Target, a bacterial YgiT-type zinc finger domain-containing protein: MKCMSCKYGEMEEAKTTYFAQLNDCYVIIENVPCMKCSQCGDEFLKSSAAEKIDDILDGIEKIASKIYILDYATAA

Starting design, a 75-residue minibinder: SKEEKKRMADEMEKAAEKVMELWDRGEEEEAKRIAQESIERYRDFFERLREEGDQVFFELAKQFMRIFLLVLNNN

The predicted pose of the binder on its target:
């Protein structure tokens, strides 16, 4: 699929790191599946990945001044 | 509700995929028509996500809206 942003690259399956800032902590989710342009690097998440990320974030208990580093495949 | 957000996001994704597929095949007028329809159809959902401050679904919806706008503005 052609990249809509640059129009020169192809969108390829890739992995990315998702960063989220919650009220009381920062969450880093590694190995999130995405589509990435081979030329310009523009990234695109499928809705299924975003939905799982939302579920992961909903499950995090608030703890002051914490950083969570999670793996997409094993986080729930 | 969370279930409504998932359903609407899935619908937006399917619309965006159809637009990208049509564009790749050179069916530009049909792609633009669907992109315009999608912006109108999902505008209220998008505004609700922004007002609620839903970080994940708002960013996802923005991604799809950007695709629709890129198609419409491509001369």
């Amino acid at each position: 699929m052609k990249c809509m942003s640059c129009k020169y690259g192809e969108m390829e399956e890739a992995k990315t790191t998702y960063f989220a800032q919650l009220n009381d902590c920062y969450v880093i989710i590694e190995n999130v599946p995405c589509m990435k342009c081979s030329q310009c690097g523009d990234e695109f998440l499928k809705s299924s990945a975003a939905e799982k990320i939302d579920d992961i974030l909903d499950g995090i208990e608030k703890i002051a001044s914490k950083i969570y580093i999670l793996d997409y495949a094993t986080a729930a | 509700s969370k279930e409504e957000k998932k359903r609407m996001a899935d619908e937006m994704e399917k619309a965006a995929e159809k637009v990208m597929e049509l564009w790749d095949r050179g069916e530009e007028e049909e792609a633009k028509r669907i992109a315009q329809e999608s912006i109108e159809r999902y505008r209220d959902f998008f505004e609700r996500l922004r007002e609620e401050g839903d970080q994940v679904f708002f960013e996802l919806a923005k991604q799809f809206m950007r695709i629709f706008l890129l198609v419409l503005n491509n001369n």

The site on the target includes a helix that carries Ser47, Ala50 and an acidic stretch of Glu51, Asp54, Asp55 and Asp58. Strands contribute Tyr18, Asp42 and Phe44, and the N-terminal loop adds Met1, Met4, Ser5 and Lys7. The binder meets this surface mainly with helices 1 and 3. Every structure here, and every gain, loss or lack of effect, is estimated by computation rather than measured.

## Variant 1: E13M+L60P+Q63E

E13M+L60P+Q63E is predicted to be damaging, and the starting sequence remains the working design. In that design, binder Glu13 on helix 1 hydrogen-bonds to the side chain and backbone of target Ser47. On helix 3, Leu60 rests against target Ser47 and Ala50, while Gln63 lies against target Phe44 and Leu45 and hydrogen-bonds to the Leu45 backbone.

The variant cannot be placed reliably on the target, so its contacts are unknown. Methionine cannot reproduce the glutamate's hydrogen bonds, proline tends to break a helix, and glutamate lacks glutamine's amide donor. Any of these could contribute.

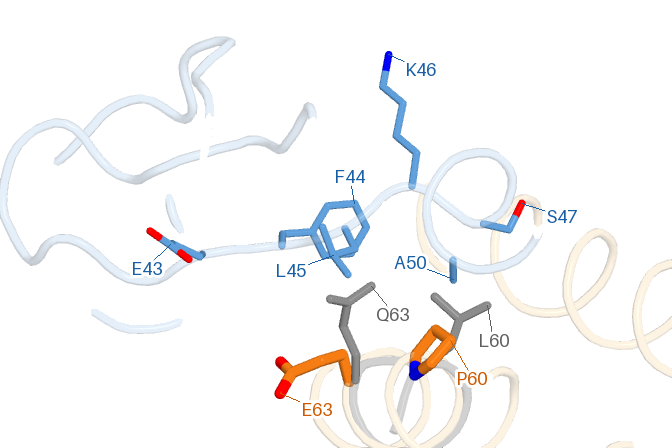
L60P and Q63E laid onto the earlier design's pose near target Phe44, Leu45, Ser47 and Ala50, with old side chains gray, new ones orange and target residues blue. The close-ups each come from a single predicted structure, whose polar contacts are dashed; the text counts only contacts that most of the models share.

## Variant 2: D10R

D10R gives a better predicted binder. Binder Asp10, on helix 1, hydrogen-bonds to target Ser47 but holds its negative charge close to target Glu51. Arg10 gives up the hydrogen bond and forms a salt bridge with Glu51. Turning a repulsion into an attraction probably outweighs the lost bond, and D10R enters the working design.

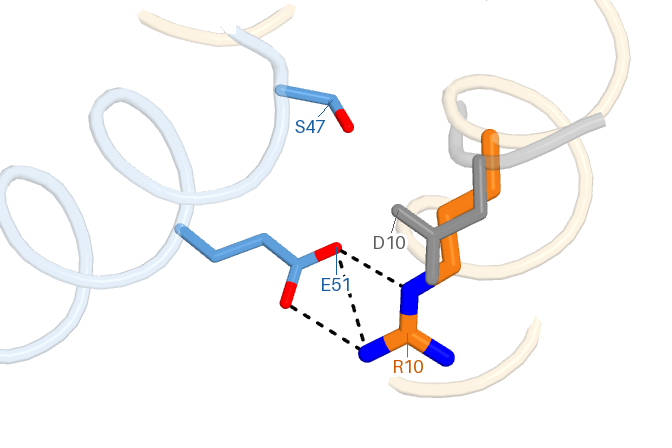
D10R with target Ser47 and Glu51.

## Variant 3: L69R

L69R is predicted to be advantageous and is carried forward. Position 69 is on binder helix 3, where neither leucine nor arginine keeps a steady contact with the target, so the contacts do not explain the gain. Extra positive charge may suit an acidic site from a distance, but that is conjecture.

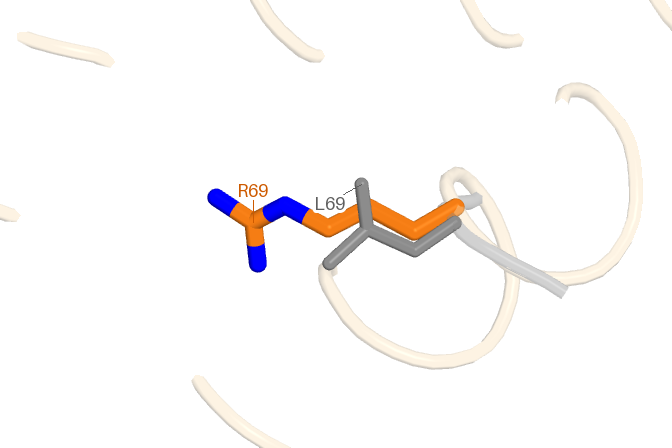
L69R, with no target residue near enough to be drawn.

## Variant 4: E13Q+E17K+F57P

With E13Q+E17K+F57P, the design is a far poorer predicted binder, and none of the changes is kept. In the working design, binder Glu13 hydrogen-bonds to target Ser47, binder Glu17 has no lasting target contact, and Phe57 on helix 3 lies against target Glu51 and Asp54.

No trustworthy bound arrangement emerges for the variant. Pro57 removes the aromatic ring and may distort helix 3, while neutral Gln13 may accept hydrogen bonds less well than a carboxylate. Their effects cannot be separated from each other or from the charge reversal at position 17.

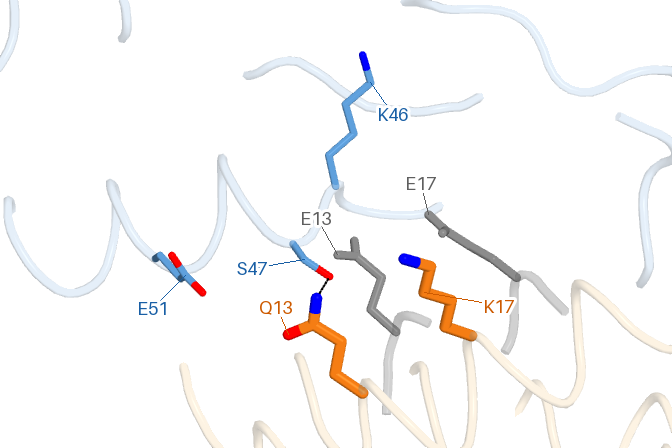
E13Q and E17K with target Lys46, Ser47 and Glu51.

## Variant 5: E17D+F57W

E17D+F57W is predicted to be tolerated, with no clear gain. Binder Asp17, like the glutamate before it, does not engage the target. Trp57 keeps the packing against target Glu51 and Asp54 and adds a hydrogen bond to Asp54, but neighbouring binder Val56 loses contact with target Ile53. The larger ring seems to fit, perhaps trading one interaction for another. The working design stays as it is.

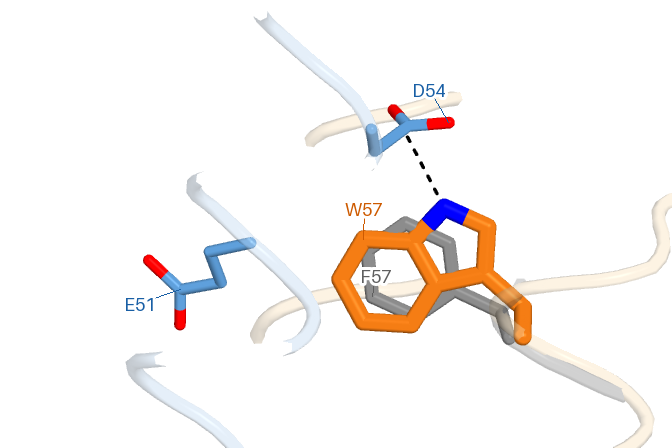
F57W with target Glu51 and Asp54.

## Variant 6: N74A

N74A leaves predicted binding about the same and is not adopted here. Binder Asn74, in the C-terminal loop, only grazes target Lys7 in the working design, and alanine does likewise. The amide appears to contribute little at this edge of the interface.

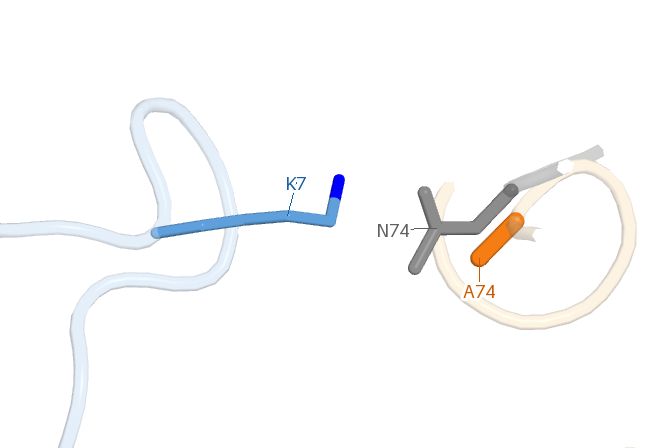
N74A with target Lys7.

## Variant 7: D54E+N74A

The pair D54E+N74A is predicted to be neutral, so the working design is unchanged. Binder Asp54, in the loop before helix 3, sits near the target's own Asp54. Glutamate is longer but equally negative, and the like charges remain close. Binder Ala74 lets go of the faint contact with target Lys7, apparently at little cost.

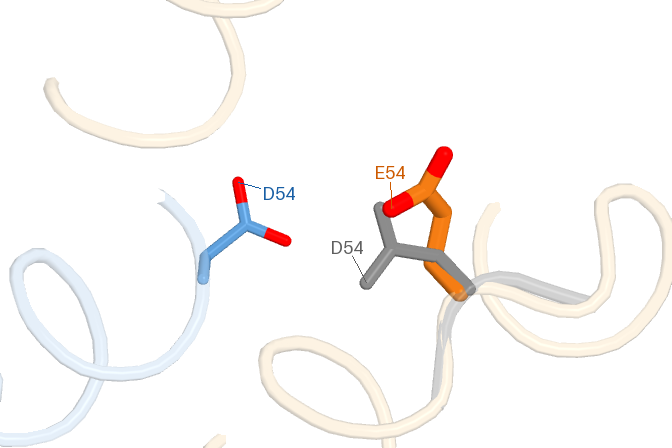
The binder's D54E with target Asp54.

## Variant 8: E13D+N74S

E13D+N74S makes neither a better nor a poorer predicted binder. Binder Asp13 preserves the packing and the side-chain and backbone hydrogen bonds with target Ser47, and adds a salt bridge to target Lys46. Binder Ser74 hydrogen-bonds to target Lys7. Elsewhere, binder Asp24 comes to rest on target Met1, while binder Phe64 loses contact with target Phe44.

A shorter carboxylate seems able to serve Ser47. The new polar contacts may be offset by the lost aromatic packing, or may be worth little in competition with water. Neither change is kept.

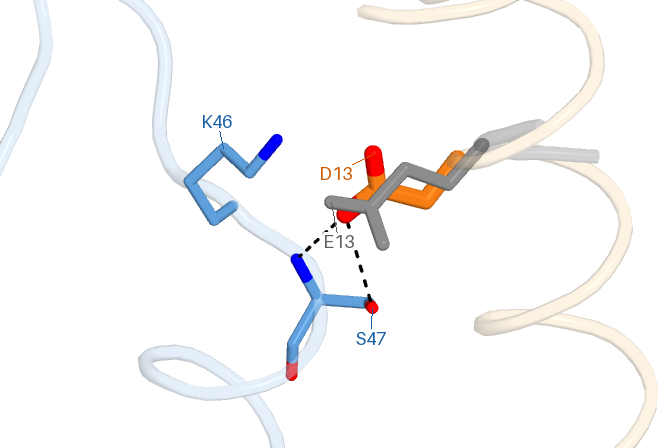
E13D with target Lys46 and Ser47.

## Variant 9: E17I+E27Q+N74A

Together, E17I+E27Q+N74A are predicted to be advantageous, and all three join the working design. Binder positions 17, on helix 1, and 27, in the following loop, have no steady target contact before or after. Ala74 brushes target Lys7 as asparagine does, and binder Asp24 gains packing against target Met1.

N74A is neutral alone, which points toward the other changes or the combination. Removing two negative charges may ease the approach to an acidic site, but the contacts explain little, and neither E17I nor E27Q can be credited individually.

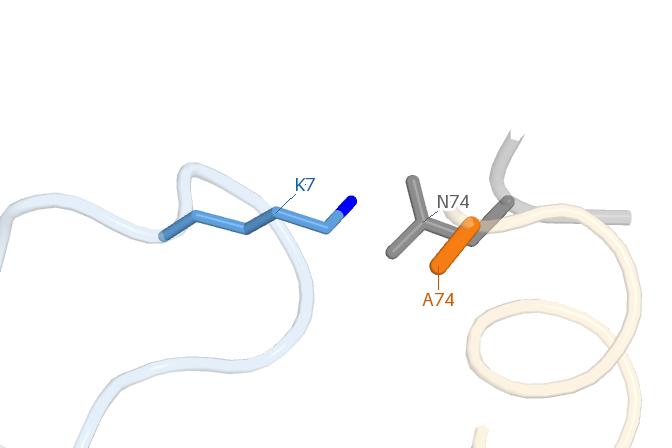
N74A with target Lys7.

## Variant 10: K2R+R10K+L70Q

K2R+R10K+L70Q yields a poorer predicted binder and is set aside. On helix 1, binder Arg2 retains the salt bridges that lysine makes with target Asp54, Asp55 and Asp58, and Lys10 still pairs with target Glu51. On helix 3, Gln70 stays against target Met4, as leucine does, and adds a hydrogen bond to target Ser5.

These contacts do not account for the decline. A polar amide may be a worse partner than leucine for methionine, or the exchanged basic residues may pair with less favorable geometry. The variant does not distinguish these possibilities.

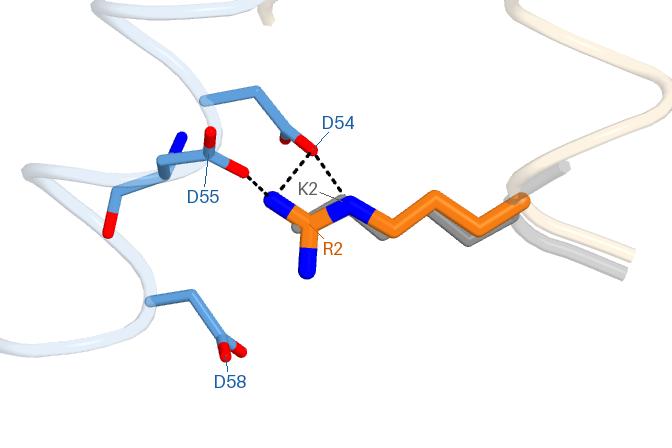
K2R with target Asp54, Asp55 and Asp58.

## Variant 11: D24E

D24E is predicted to be tolerated but brings no advantage. Binder Asp24, at the end of helix 1, leans on target Met1. Glu24 instead hydrogen-bonds to the backbone of target Lys2 and brings its charge close to target Glu10. The bond and the repulsion may roughly cancel, and the working design keeps Asp24.

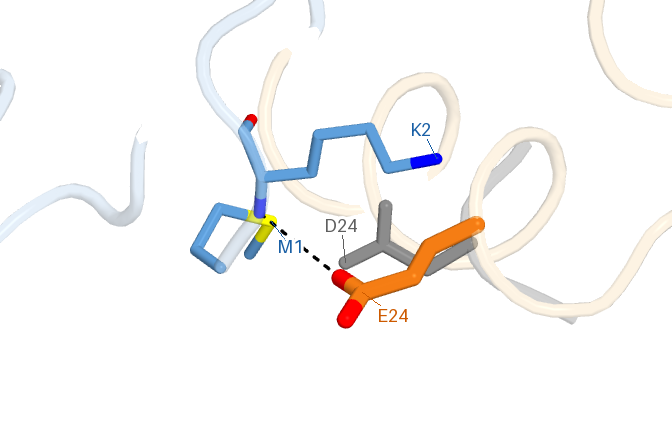
D24E with target Met1 and Lys2.

## Variant 12: K2E+R10Q+E59S

The combination K2E+R10Q+E59S is predicted to be damaging. Binder Glu2 replaces the salt bridges to target Asp54, Asp55 and Asp58 with a like charge near Asp54. Gln10 reduces the salt bridge with target Glu51 to a hydrogen bond. On helix 3, Ser59 loses the glutamate's hydrogen bond to target Tyr18, and binder Gln55 no longer rests on target Ala20.

Weaker charge complementarity with the acidic helix is a likely cause, although the Tyr18 bond may matter too. The changes are dropped.

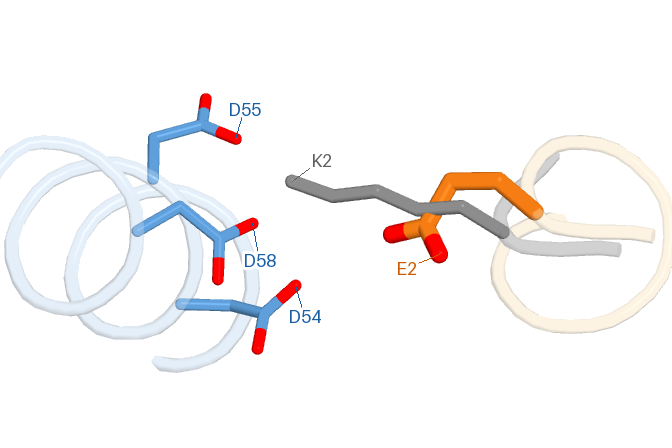
K2E with target Asp54, Asp55 and Asp58.

## Variant 13: K5I+D54E

K5I+D54E produces a better predicted binder, which becomes the working design. Binder position 5, on helix 1, makes no persistent target contact as lysine or isoleucine. Binder Glu54 remains near the like charge of target Asp54, and binder Lys2 loses its salt bridge to target Asp55.

Nothing in these contacts explains the improvement. D54E is neutral alongside N74A in variant 7, which hints at a role for Ile5, perhaps within the binder's own fold, but K5I is not tested alone. Since this change removes a positive charge, overall charge cannot be the whole story.

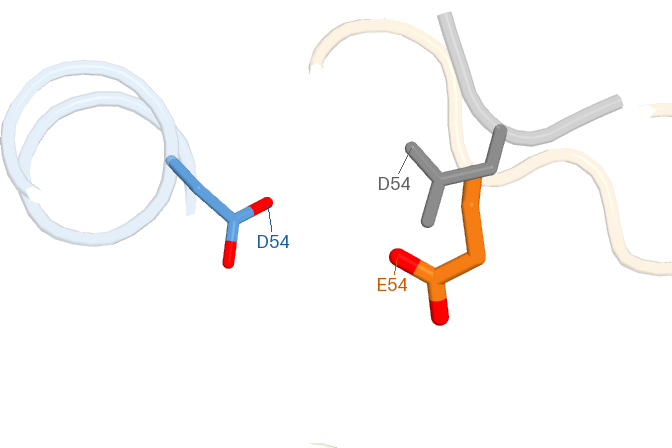
The binder's D54E with target Asp54.

## Variant 14: Q55L

Predicted binding is essentially unchanged by Q55L. Binder Gln55, at the start of helix 3, makes only glancing contact with target Tyr18, Ala20, Gln21, Leu22 and Leu57. Leucine skims Ala20, Leu22 and Leu57, probably too lightly to profit from their hydrophobic surface. Gln55 stays.

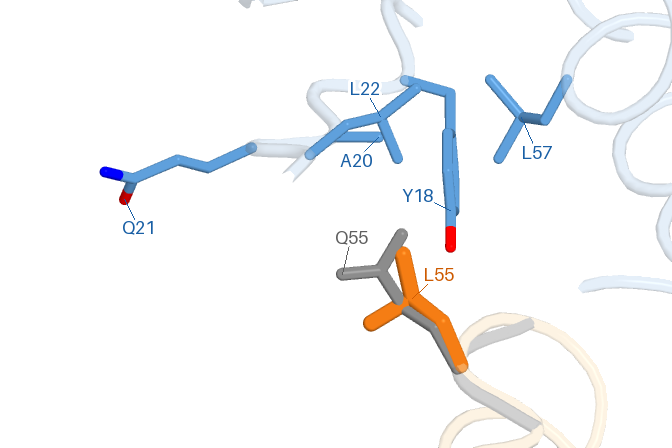
Q55L with target Tyr18, Ala20, Gln21, Leu22 and Leu57.

## Variant 15: E13A

E13A is predicted to be severely damaging. Binder Glu13 fits against target Ser47 and hydrogen-bonds to its side chain and backbone, whereas alanine makes no such bonds and hardly reaches it. Binder Leu60 gains contact with target Leu45, which does not make up the loss.

This single change isolates position 13. Together with the tolerance of aspartate in variant 8, it suggests that a carboxylate at Ser47 anchors the interface, and that its removal may contribute to the losses in variants 1 and 4. Glu13 is retained.

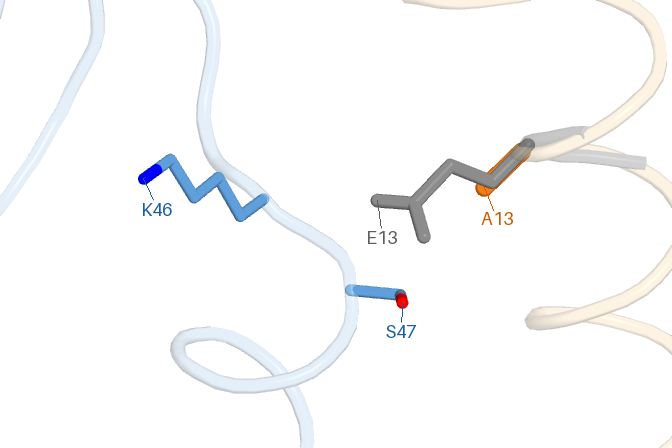
E13A with target Lys46 and Ser47.

## Variant 16: E40N

E40N is predicted to be tolerated, without benefit, and is not kept. Position 40 lies on binder helix 2, and neither side chain holds a contact with the target, which fits the lack of effect.

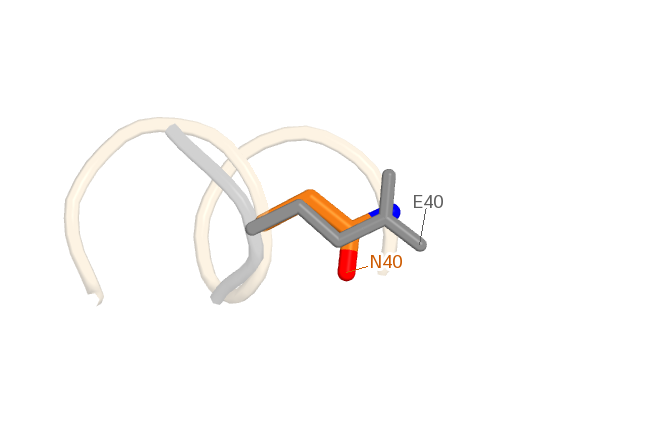
E40N, with no target residue within drawing range.

## The final design

The best design overall comes from variant 13 and carries K5I+D10R+E17I+E27Q+D54E+L69R+N74A. It is a far better predicted binder than the starting design, and its interface is modelled with confidence.

Final sequence: SKEEIKRMAREMEKAAIKVMELWDRGQEEEAKRIAQESIERYRDFFERLREEGEQVFFELAKQFMRIFRLVLNAN

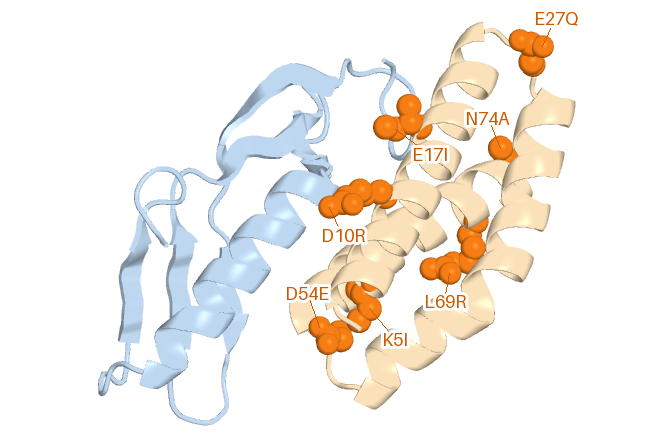
The whole final complex, with the target pale blue, the binder pale orange and side chains that differ from the start as orange spheres.

## What this target wants

The predictions favor a carboxylate at binder position 13, hydrogen-bonded to target Ser47. They also favor positive side chains facing the target's acidic helix: Arg10 against Glu51, supported by a single change, and Lys2 against Asp54 and Asp58, supported only in combination.

The modelled packing is largely hydrophobic. Binder Val56, Phe57 and Leu60 cover the target helix, with tryptophan also tolerated at 57. Binder Phe64 and Ile67 meet target Phe44, and binder Met20, Trp23 and Leu70 gather around target Met4. Polar links run from binder Glu59 to target Tyr18, Gln63 to the Leu45 backbone, and Arg66 to Ser5 and Asp42. Most of these roles rest on the modelled structure rather than on isolated changes.

Positions without steady target contacts are worth varying, since several predicted gains involve them, whereas extra hydrogen bonds at the rim bring no clear benefit. The predictions argue most directly against removing the carboxylate at 13. On the weaker evidence of combined changes, they also disfavor proline in helix 3, loss of positive charge at 2 and 10, and possibly a polar replacement for Leu70.